Mutating a minibinder against a TfoX N-terminal domain-containing protein

The target was a TfoX N-terminal domain-containing protein from Rhodobacterales.

Target sequence: MAYDEGLAELLRSDLSELGDVAEKKMFGGLCFMVGGHMTCLASADHGMVRVGKQAEAAALEIAGVSPMQRTGRRMPGFVEVTPEALADDRIRADLLAMALAFVRSLPPK

Starting binder sequence: SERERIKRYIRELIDDAQFFIITIKQEAAILTREELEEEVRTALSYLSDLKSEIKALGPDPDMDEYAEKYRRYAEAVEKLAAGSTEGVEELL

The two are predicted to dock like this:
Amino acid sequence: MAYDEGLAELLRSDLSELGDVAEKKMFGGLCFMVGGHMTCLASADHGMVRVGKQAEAAALEIAGVSPMQRTGRRMPGFVEVTPEALADDRIRADLLAMALAFVRSLPPK
Amino acid sequence: SERERIKRYIRELIDDAQFFIITIKQEAAILTREELEEEVRTALSYLSDLKSEIKALGPDPDMDEYAEKYRRYAEAVEKLAAGSTEGVEELL
């Protein structure tokens, strides 16, 4: 599996103050698990952020954010993020805030 | 080659089915029954495509691996459709 170390470090840095964050190589990249839940991922050429179905429409209004698709299917609640957008501190913080709000609404593993 | 292209697609379907099944498992407690049914339909569509591609591939040294992944993931989806996450992690 390959992933962009720079994208991964951006995500790692923003999550660094949280407890219970694990990194796992999976799904074609480096996945960040918060409280045991898939939260975001850095791939070779984009980020992926799990904002949840209710927040997806708002996330899609952000420049550089598009619906996540895999093998011809939408992944509801996930968005794909260009490297440029993920590198923008404000965009990245906004997306991660949505993701943390969503995964914190899930039962602990 | 055609065979290599089919095998690459099979591996993509396996990865994506696994990814999607994990998301259903994590969201199981907050999904409505209608939402769960919709998510299960999507997971089954991954598995339907996987089954079709395995059949299209025909005999292959990796066939047993692909069939095993199909069986495990189909069982996982069945458990999730019944409202249970018990044993799902072990199938992934």

All structures and outcomes here were computed, and none was measured.

The first mutant carried Phe19→Glu, Ile22→Met and Thr23→Ile in the binder's first helix, and scored far below the starting design. Phe19 had lain against the target's Phe27, Met38, Met48, Met75 and Phe78, with Ile22 and Thr23 also touching Met38. The mutant could not be placed reliably, but a carboxylate facing this hydrophobic patch seemed a likely liability.

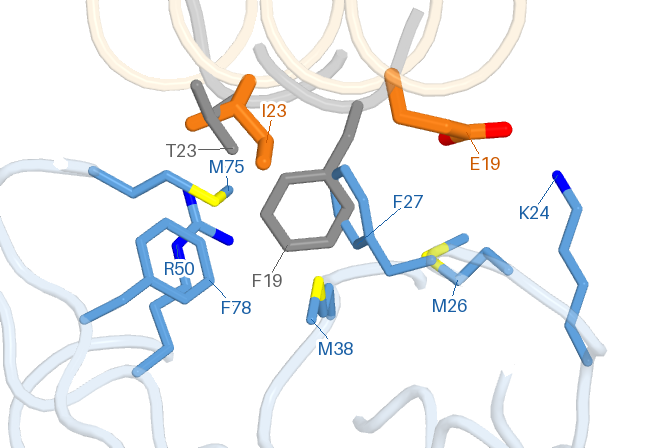
Phe19→Glu and Thr23→Ile, with old side chains in gray, new ones in orange, and target residues including Phe27, Met38 and Phe78 in blue. These views use one predicted model apiece and draw its polar contacts as dashes; the text goes by what most predictions agree on, which may be fewer bonds.

Asp16→Trp, Phe19→Tyr and Ser45→Trp, also made on the starting design, were predicted to weaken binding greatly. Asp16 had formed a salt bridge with target Arg70 and a hydrogen bond with Thr71, while Ser45, in the binder's second helix, had hydrogen-bonded to target Arg73. No dependable complex emerged. Bulky rings replacing these polar groups, or a hydroxyl entering the hydrophobic patch, could have been responsible.

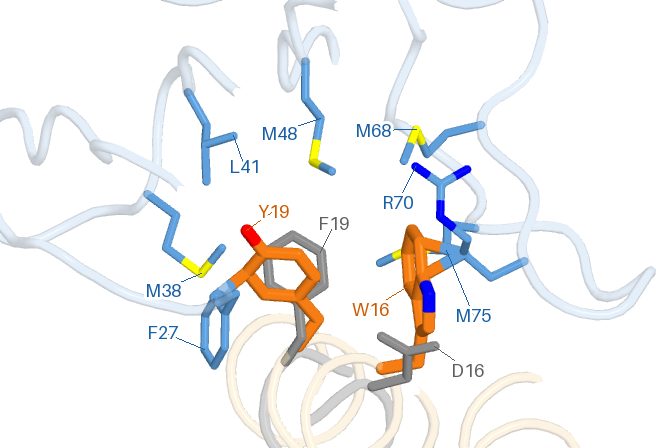
Phe19→Tyr and Asp16→Trp with target Phe27, Met38, Met48 and Arg70.

Gln18→His with Lys25→Tyr gave a better predicted binder, which became the running best. In the first helix, His18 rested against target Phe27, which glutamine had only grazed, whereas position 25 still only brushed target Lys109. The new contact between rings offered the more plausible explanation, though neither mutation was tried alone.

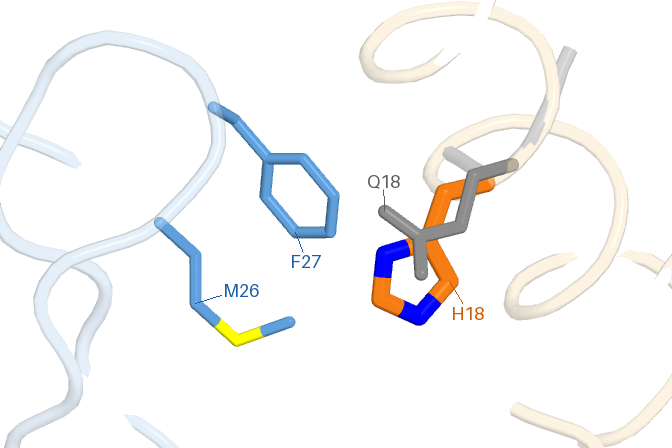
Gln18→His beside target Met26 and Phe27.

The mutant with Asp15→Val and Phe19→Val scored below the running best. Val19 still reached the target's Met38, Met75 and Phe78 but lost Phe27, Met48, Met68 and Arg70, suggesting that it was too short for the patch. Binder His18 also left Phe27. New contacts, including Val15 with target Gly28 and binder Arg11 and Ile14 with Phe27, apparently did not compensate.

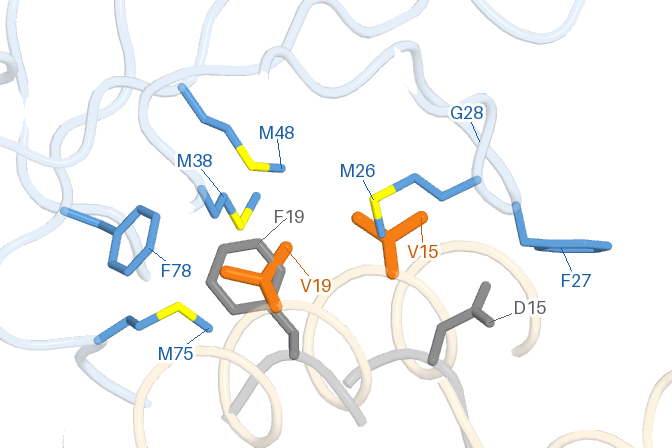
Phe19→Val and Asp15→Val with target Phe27, Gly28, Met38 and Phe78.

Glu27→Ala and Leu31→Tyr made a much poorer predicted binder. Alanine gave up the first helix's salt bridge to target Arg50 and its contact with Phe102, and Tyr31, in the following loop, found no lasting partner. Binder His18 again lost target Phe27. Removing the charge pair probably contributed to the drop.

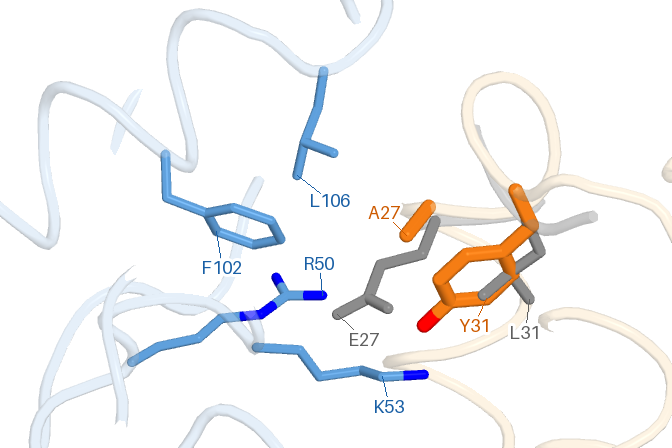
Glu27→Ala and Leu31→Tyr near target Arg50, Lys53, Phe102 and Leu106.

With Ala29→Phe and Tyr46→Glu, the design scored far below the running best. Ala29 in the loop had touched target Pro107, and Tyr46 in the second helix had lain along target Arg73 while hydrogen-bonding to the backbone of Arg70. The mutant's position was uncertain, so crowding in the loop and loss of the ring at 46 remained only possible causes.

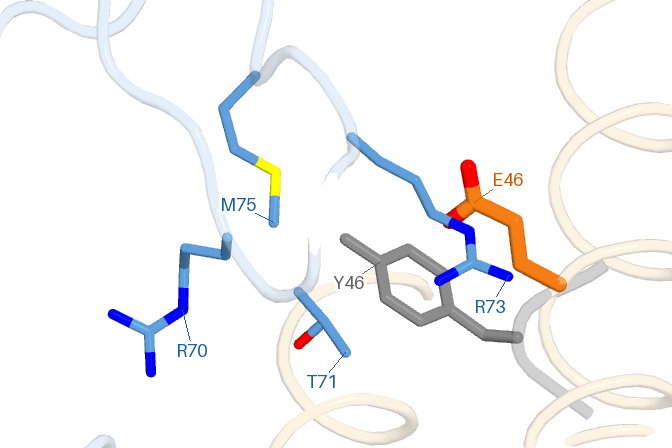
Tyr46→Glu laid onto the earlier design's pose, with target Arg70, Thr71, Arg73 and Met75.

Glu12→Asp and Tyr46→Leu left predicted binding about unchanged and were not kept. Binder residue 12 stayed at the fringe of target Thr71. Leucine lost the hydrogen bond to the target's Arg70 backbone but remained against Arg73, suggesting that packing mattered more here than the tyrosine hydroxyl.

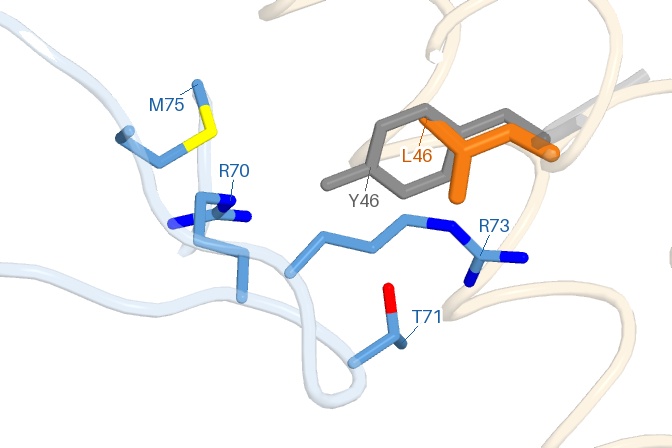
Tyr46→Leu beside target Arg70, Thr71, Arg73 and Met75.

Combining Thr23→Phe with Tyr46→Gln was predicted to weaken binding sharply. Thr23 had sat against target Phe78, where a large ring may not have fitted, and glutamine offered target Arg73 less nonpolar surface than tyrosine. Without a trustworthy model of the complex, neither idea could be checked.

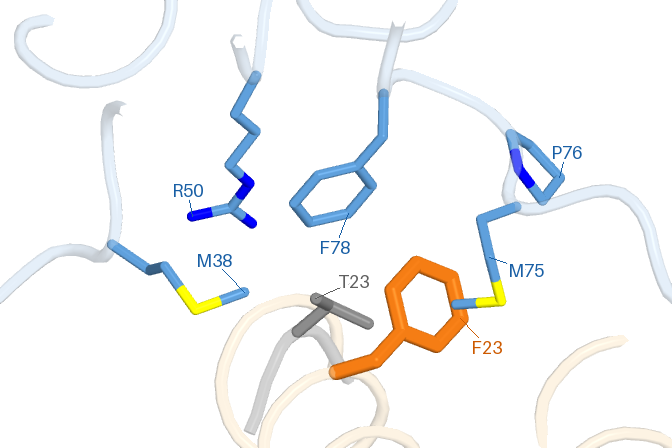
Thr23→Phe among target Met38, Arg50, Met75, Pro76 and Phe78.

Gln26→Asn and Ile30→Leu produced a far poorer predicted binder. Gln26 had hydrogen-bonded to target Arg50 and to the backbone of Gly36 and Met38, while Ile30 had covered target Phe102 and Leu106. No convincing binding mode was found. The shorter amide may have fallen short of its partners, or leucine's different branching may have spoiled the loop's fit.

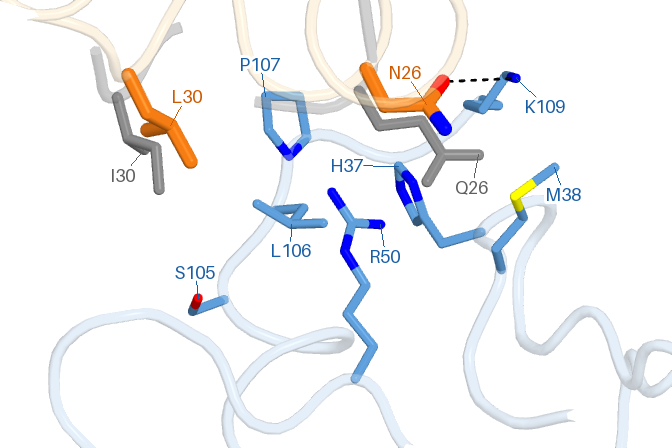
Gln26→Asn and Ile30→Leu with target His37, Met38, Arg50 and Leu106.

Phe19→Met together with Ala29→Trp scored below the running best. Methionine kept much of the hydrophobic patch but missed target Met48 and Arg70, and tryptophan touched only target Pro107, as alanine had. Binder Asp16 and Tyr46 lost their hydrogen bonds to the target backbone. A flexible chain perhaps filled the patch less completely than the ring.

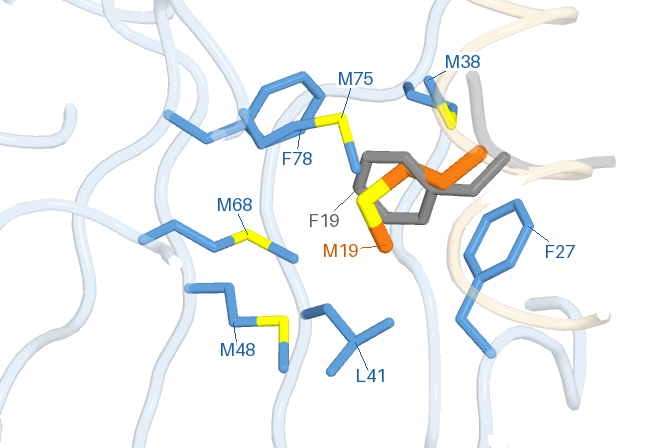
Phe19→Met among target Phe27, Met38, Met48, Met68, Met75 and Phe78.

The pair Phe19→Leu and Glu35→Phe was predicted to weaken binding greatly. Leucine lost target Met38 and Met68, and Phe35 gave up a salt bridge from the second helix to target Lys53 without gaining a stable contact. Binder Ile22 and Gln26 also lost interactions with Met38, and Tyr46 lost its hydrogen bond. Either mutation could have driven the decline.

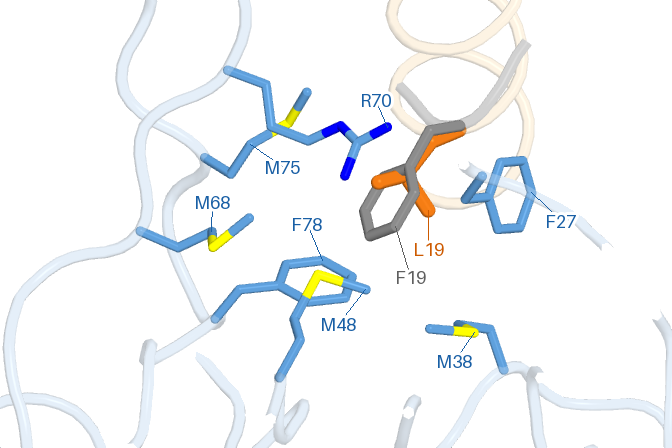
Phe19→Leu with target Phe27, Met38, Met48, Met68 and Phe78.

His18→Phe and Tyr46→Asp gave a much poorer predicted binder. The old residues had leaned on target Phe27 and Arg73, respectively, and the new contacts could not be established. As with glutamate earlier, an acid at 46 may have been a poor substitute for a broad packing surface, despite the nearby arginines.

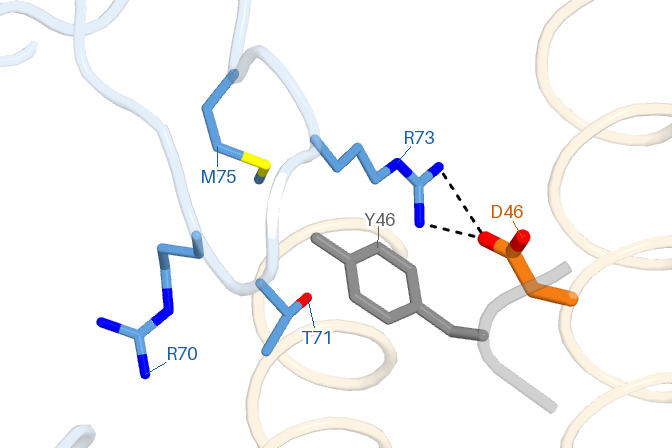
Tyr46→Asp near target Arg70, Thr71, Arg73 and Met75.

A mutant carrying Asp16→Glu and Tyr46→Gln scored below the running best. Neither new side chain held on to the target, the binder shifted, and its His18 left target Phe27. Asp16 and Tyr46 had together gripped the target loop bearing Arg70, Thr71 and Arg73, and keeping the charge at 16 was evidently not enough to preserve that grip.

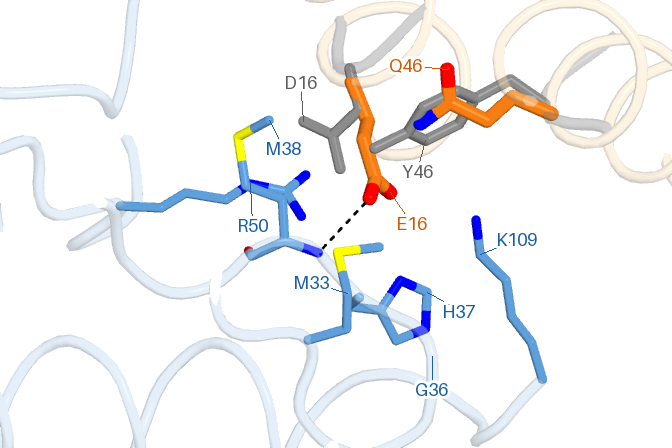
Asp16→Glu and Tyr46→Gln, with the old binder laid onto the new pose and target Gly36, His37, Met38 and Arg50 drawn.

Glu27→Tyr with Glu39→Asp was predicted to weaken binding severely. The glutamates had formed salt bridges with target Arg50 and Lys53, respectively. The mutant had no well-defined placement, but the result echoed the earlier loss of Glu27 and was consistent with a need for an acid beside Arg50.

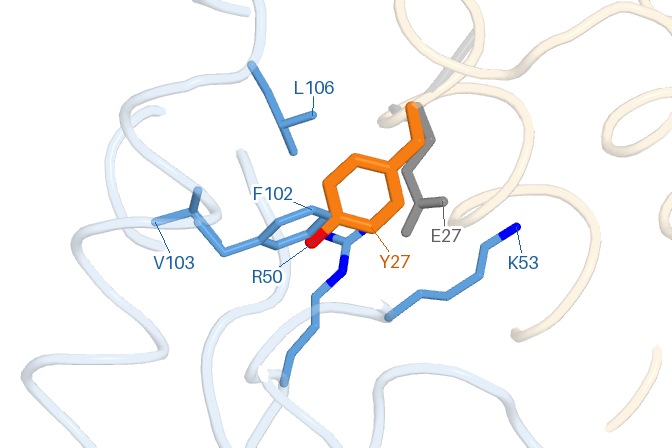
Glu27→Tyr laid onto the earlier design's pose, with target Arg50, Lys53 and Phe102.

Tyr9→Arg and Asp16→Gly yielded a poorer predicted binder. Arg9 did not maintain tyrosine's contact with target Thr71, and glycine lost both the salt bridge to target Arg70 and the hydrogen bonds to Thr71. Both changes loosened the hold on the same loop, and glycine may also have made the first helix less stable.

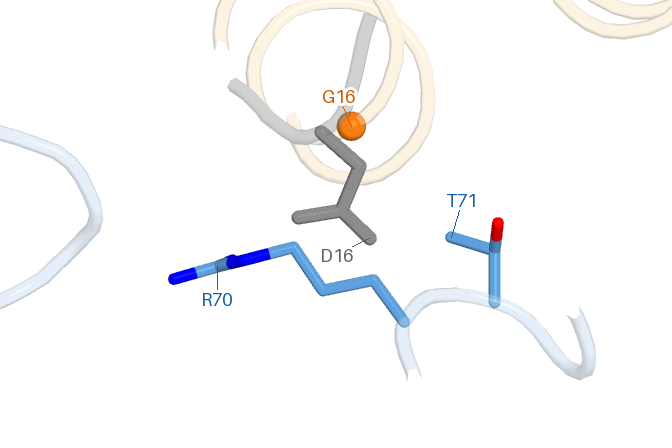
Asp16→Gly beside target Arg70 and Thr71.

Glu12→Lys and Tyr46→Phe were predicted to strengthen binding, and both entered the running best. Phe46 lacked the hydrogen-bonding hydroxyl but lay against both Arg70 and Arg73 of the target. Lys12 only skimmed target Thr71, and binder Asp16 lost its bond to that residue's backbone. The result fitted a preference for nonpolar packing at 46, although a contribution from the charge reversal at 12 could not be excluded.

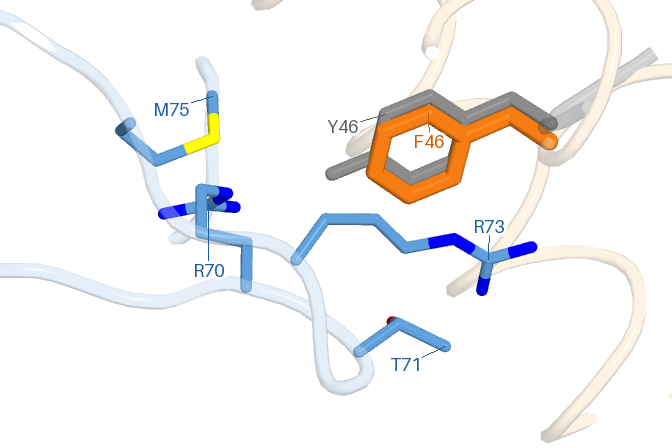
Tyr46→Phe with target Arg70, Thr71, Arg73 and Met75.

The mutant with Phe19→Leu and Thr23→Ser scored above the running best and replaced it. Leu19 retained the ring's partners except target Met68, while Ser23 kept target Phe78 and released Met38. Binder Leu13 and Phe46 gained contact with target Thr71, and Asp16 recovered its backbone hydrogen bond. Unlike in the earlier leucine mutant, Leu19 reached Met38 and binder Glu35 was intact, so leucine's effect seemed to depend on its surroundings.

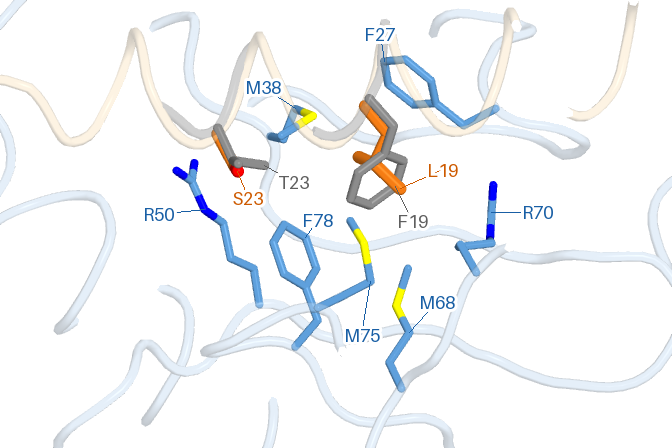
Phe19→Leu and Thr23→Ser among target Phe27, Met38, Met75 and Phe78.

Leu19→Phe, Phe20→Lys and Glu39→Asp together made a better predicted binder and were carried forward. The restored ring added target Met48 and Met68. Lys20 kept target Met75, lost Pro76 and came close to the like charge of Lys53. That repulsion may have been offset by binder Asp39, which preserved the salt bridge to Lys53, and Glu27, which gained one. Binder Lys12 now hydrogen-bonded to target Thr71, while Leu13 and Asp16 lost some contact with that loop. Fuller coverage of the hydrophobic patch plausibly helped, but no mutation was isolated.

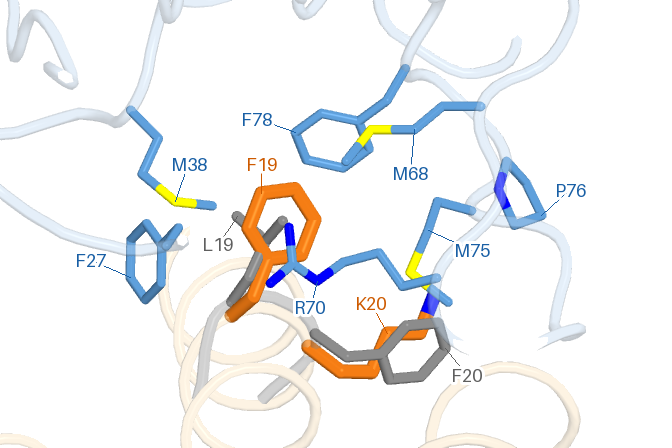
Leu19→Phe and Phe20→Lys with target Phe27, Met38, Met68, Met75 and Pro76.

Ala29→Leu with Ile30→Val scored far below the running best. The original loop residues had fitted against the target, Ala29 on Pro107 and Ile30 on Phe102 and Leu106. Modelling gave no reliable arrangement for the mutant, leaving added bulk at 29 and reduced reach at 30 as possible explanations.

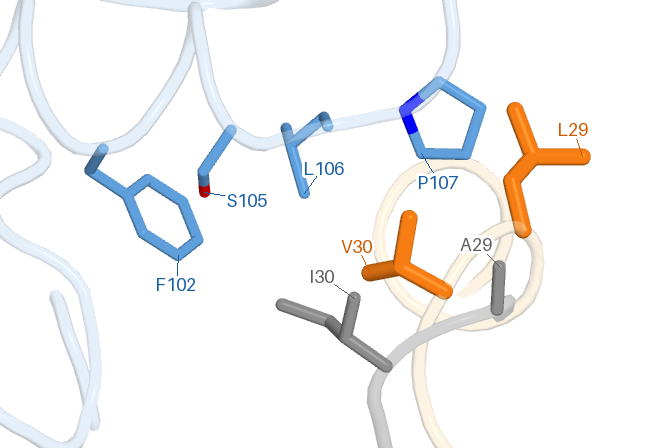
Ile30→Val and Ala29→Leu laid onto the earlier design's pose, with target Phe102, Ser105, Leu106 and Pro107.

The best design overall carried Glu12→Lys, Gln18→His, Phe20→Lys, Thr23→Ser, Lys25→Tyr, Glu39→Asp and Tyr46→Phe. It was a far better predicted binder than the start, and its interface was modelled with confidence.

Final binder sequence: SERERIKRYIRKLIDDAHFKIISIYQEAAILTREELEEDVRTALSFLSDLKSEIKALGPDPDMDEYAEKYRRYAEAVEKLAAGSTEGVEELL

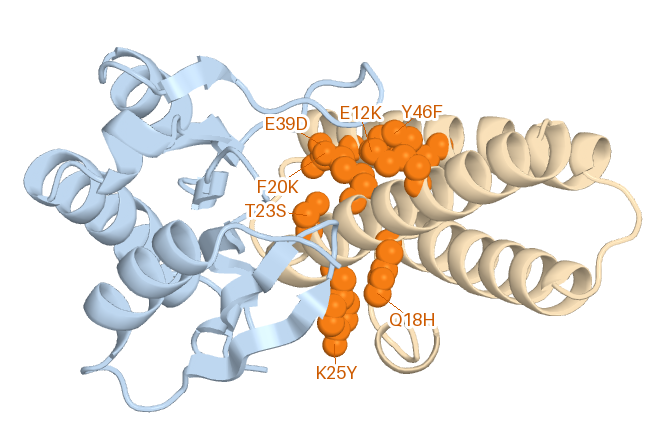
The whole final complex, with the target in pale blue, the binder in pale orange and side chains that differ from the start as orange spheres.

The predictions favored a binder centered on a large hydrophobic residue at 19, facing the target's Phe27, Phe78 and surrounding methionines. Phenylalanine covered this patch most fully, and leucine served in one setting. Around it, the favored binder had histidine at 18, isoleucine at 22 and a small side chain at 23. It held the target's Arg70 to Arg73 loop with Asp16, Ser45, Asp49 and a packing residue at 46, preferably phenylalanine. Elsewhere it used Gln26 to hydrogen-bond to the target backbone, Glu27 and an acid at 39 to pair with target Arg50 and Lys53, and Ala29 and Ile30 to meet target Pro107, Phe102 and Leu106.

The predictions disfavored mutants with a small or polar residue at 19, more bulk at 23, an acid or amide at 46, or replacements at 16, 26, 27, 29 and 30, even conservative ones. Because every mutant combined several mutations, these preferences were inferred from patterns across mutants and were not established for any single residue.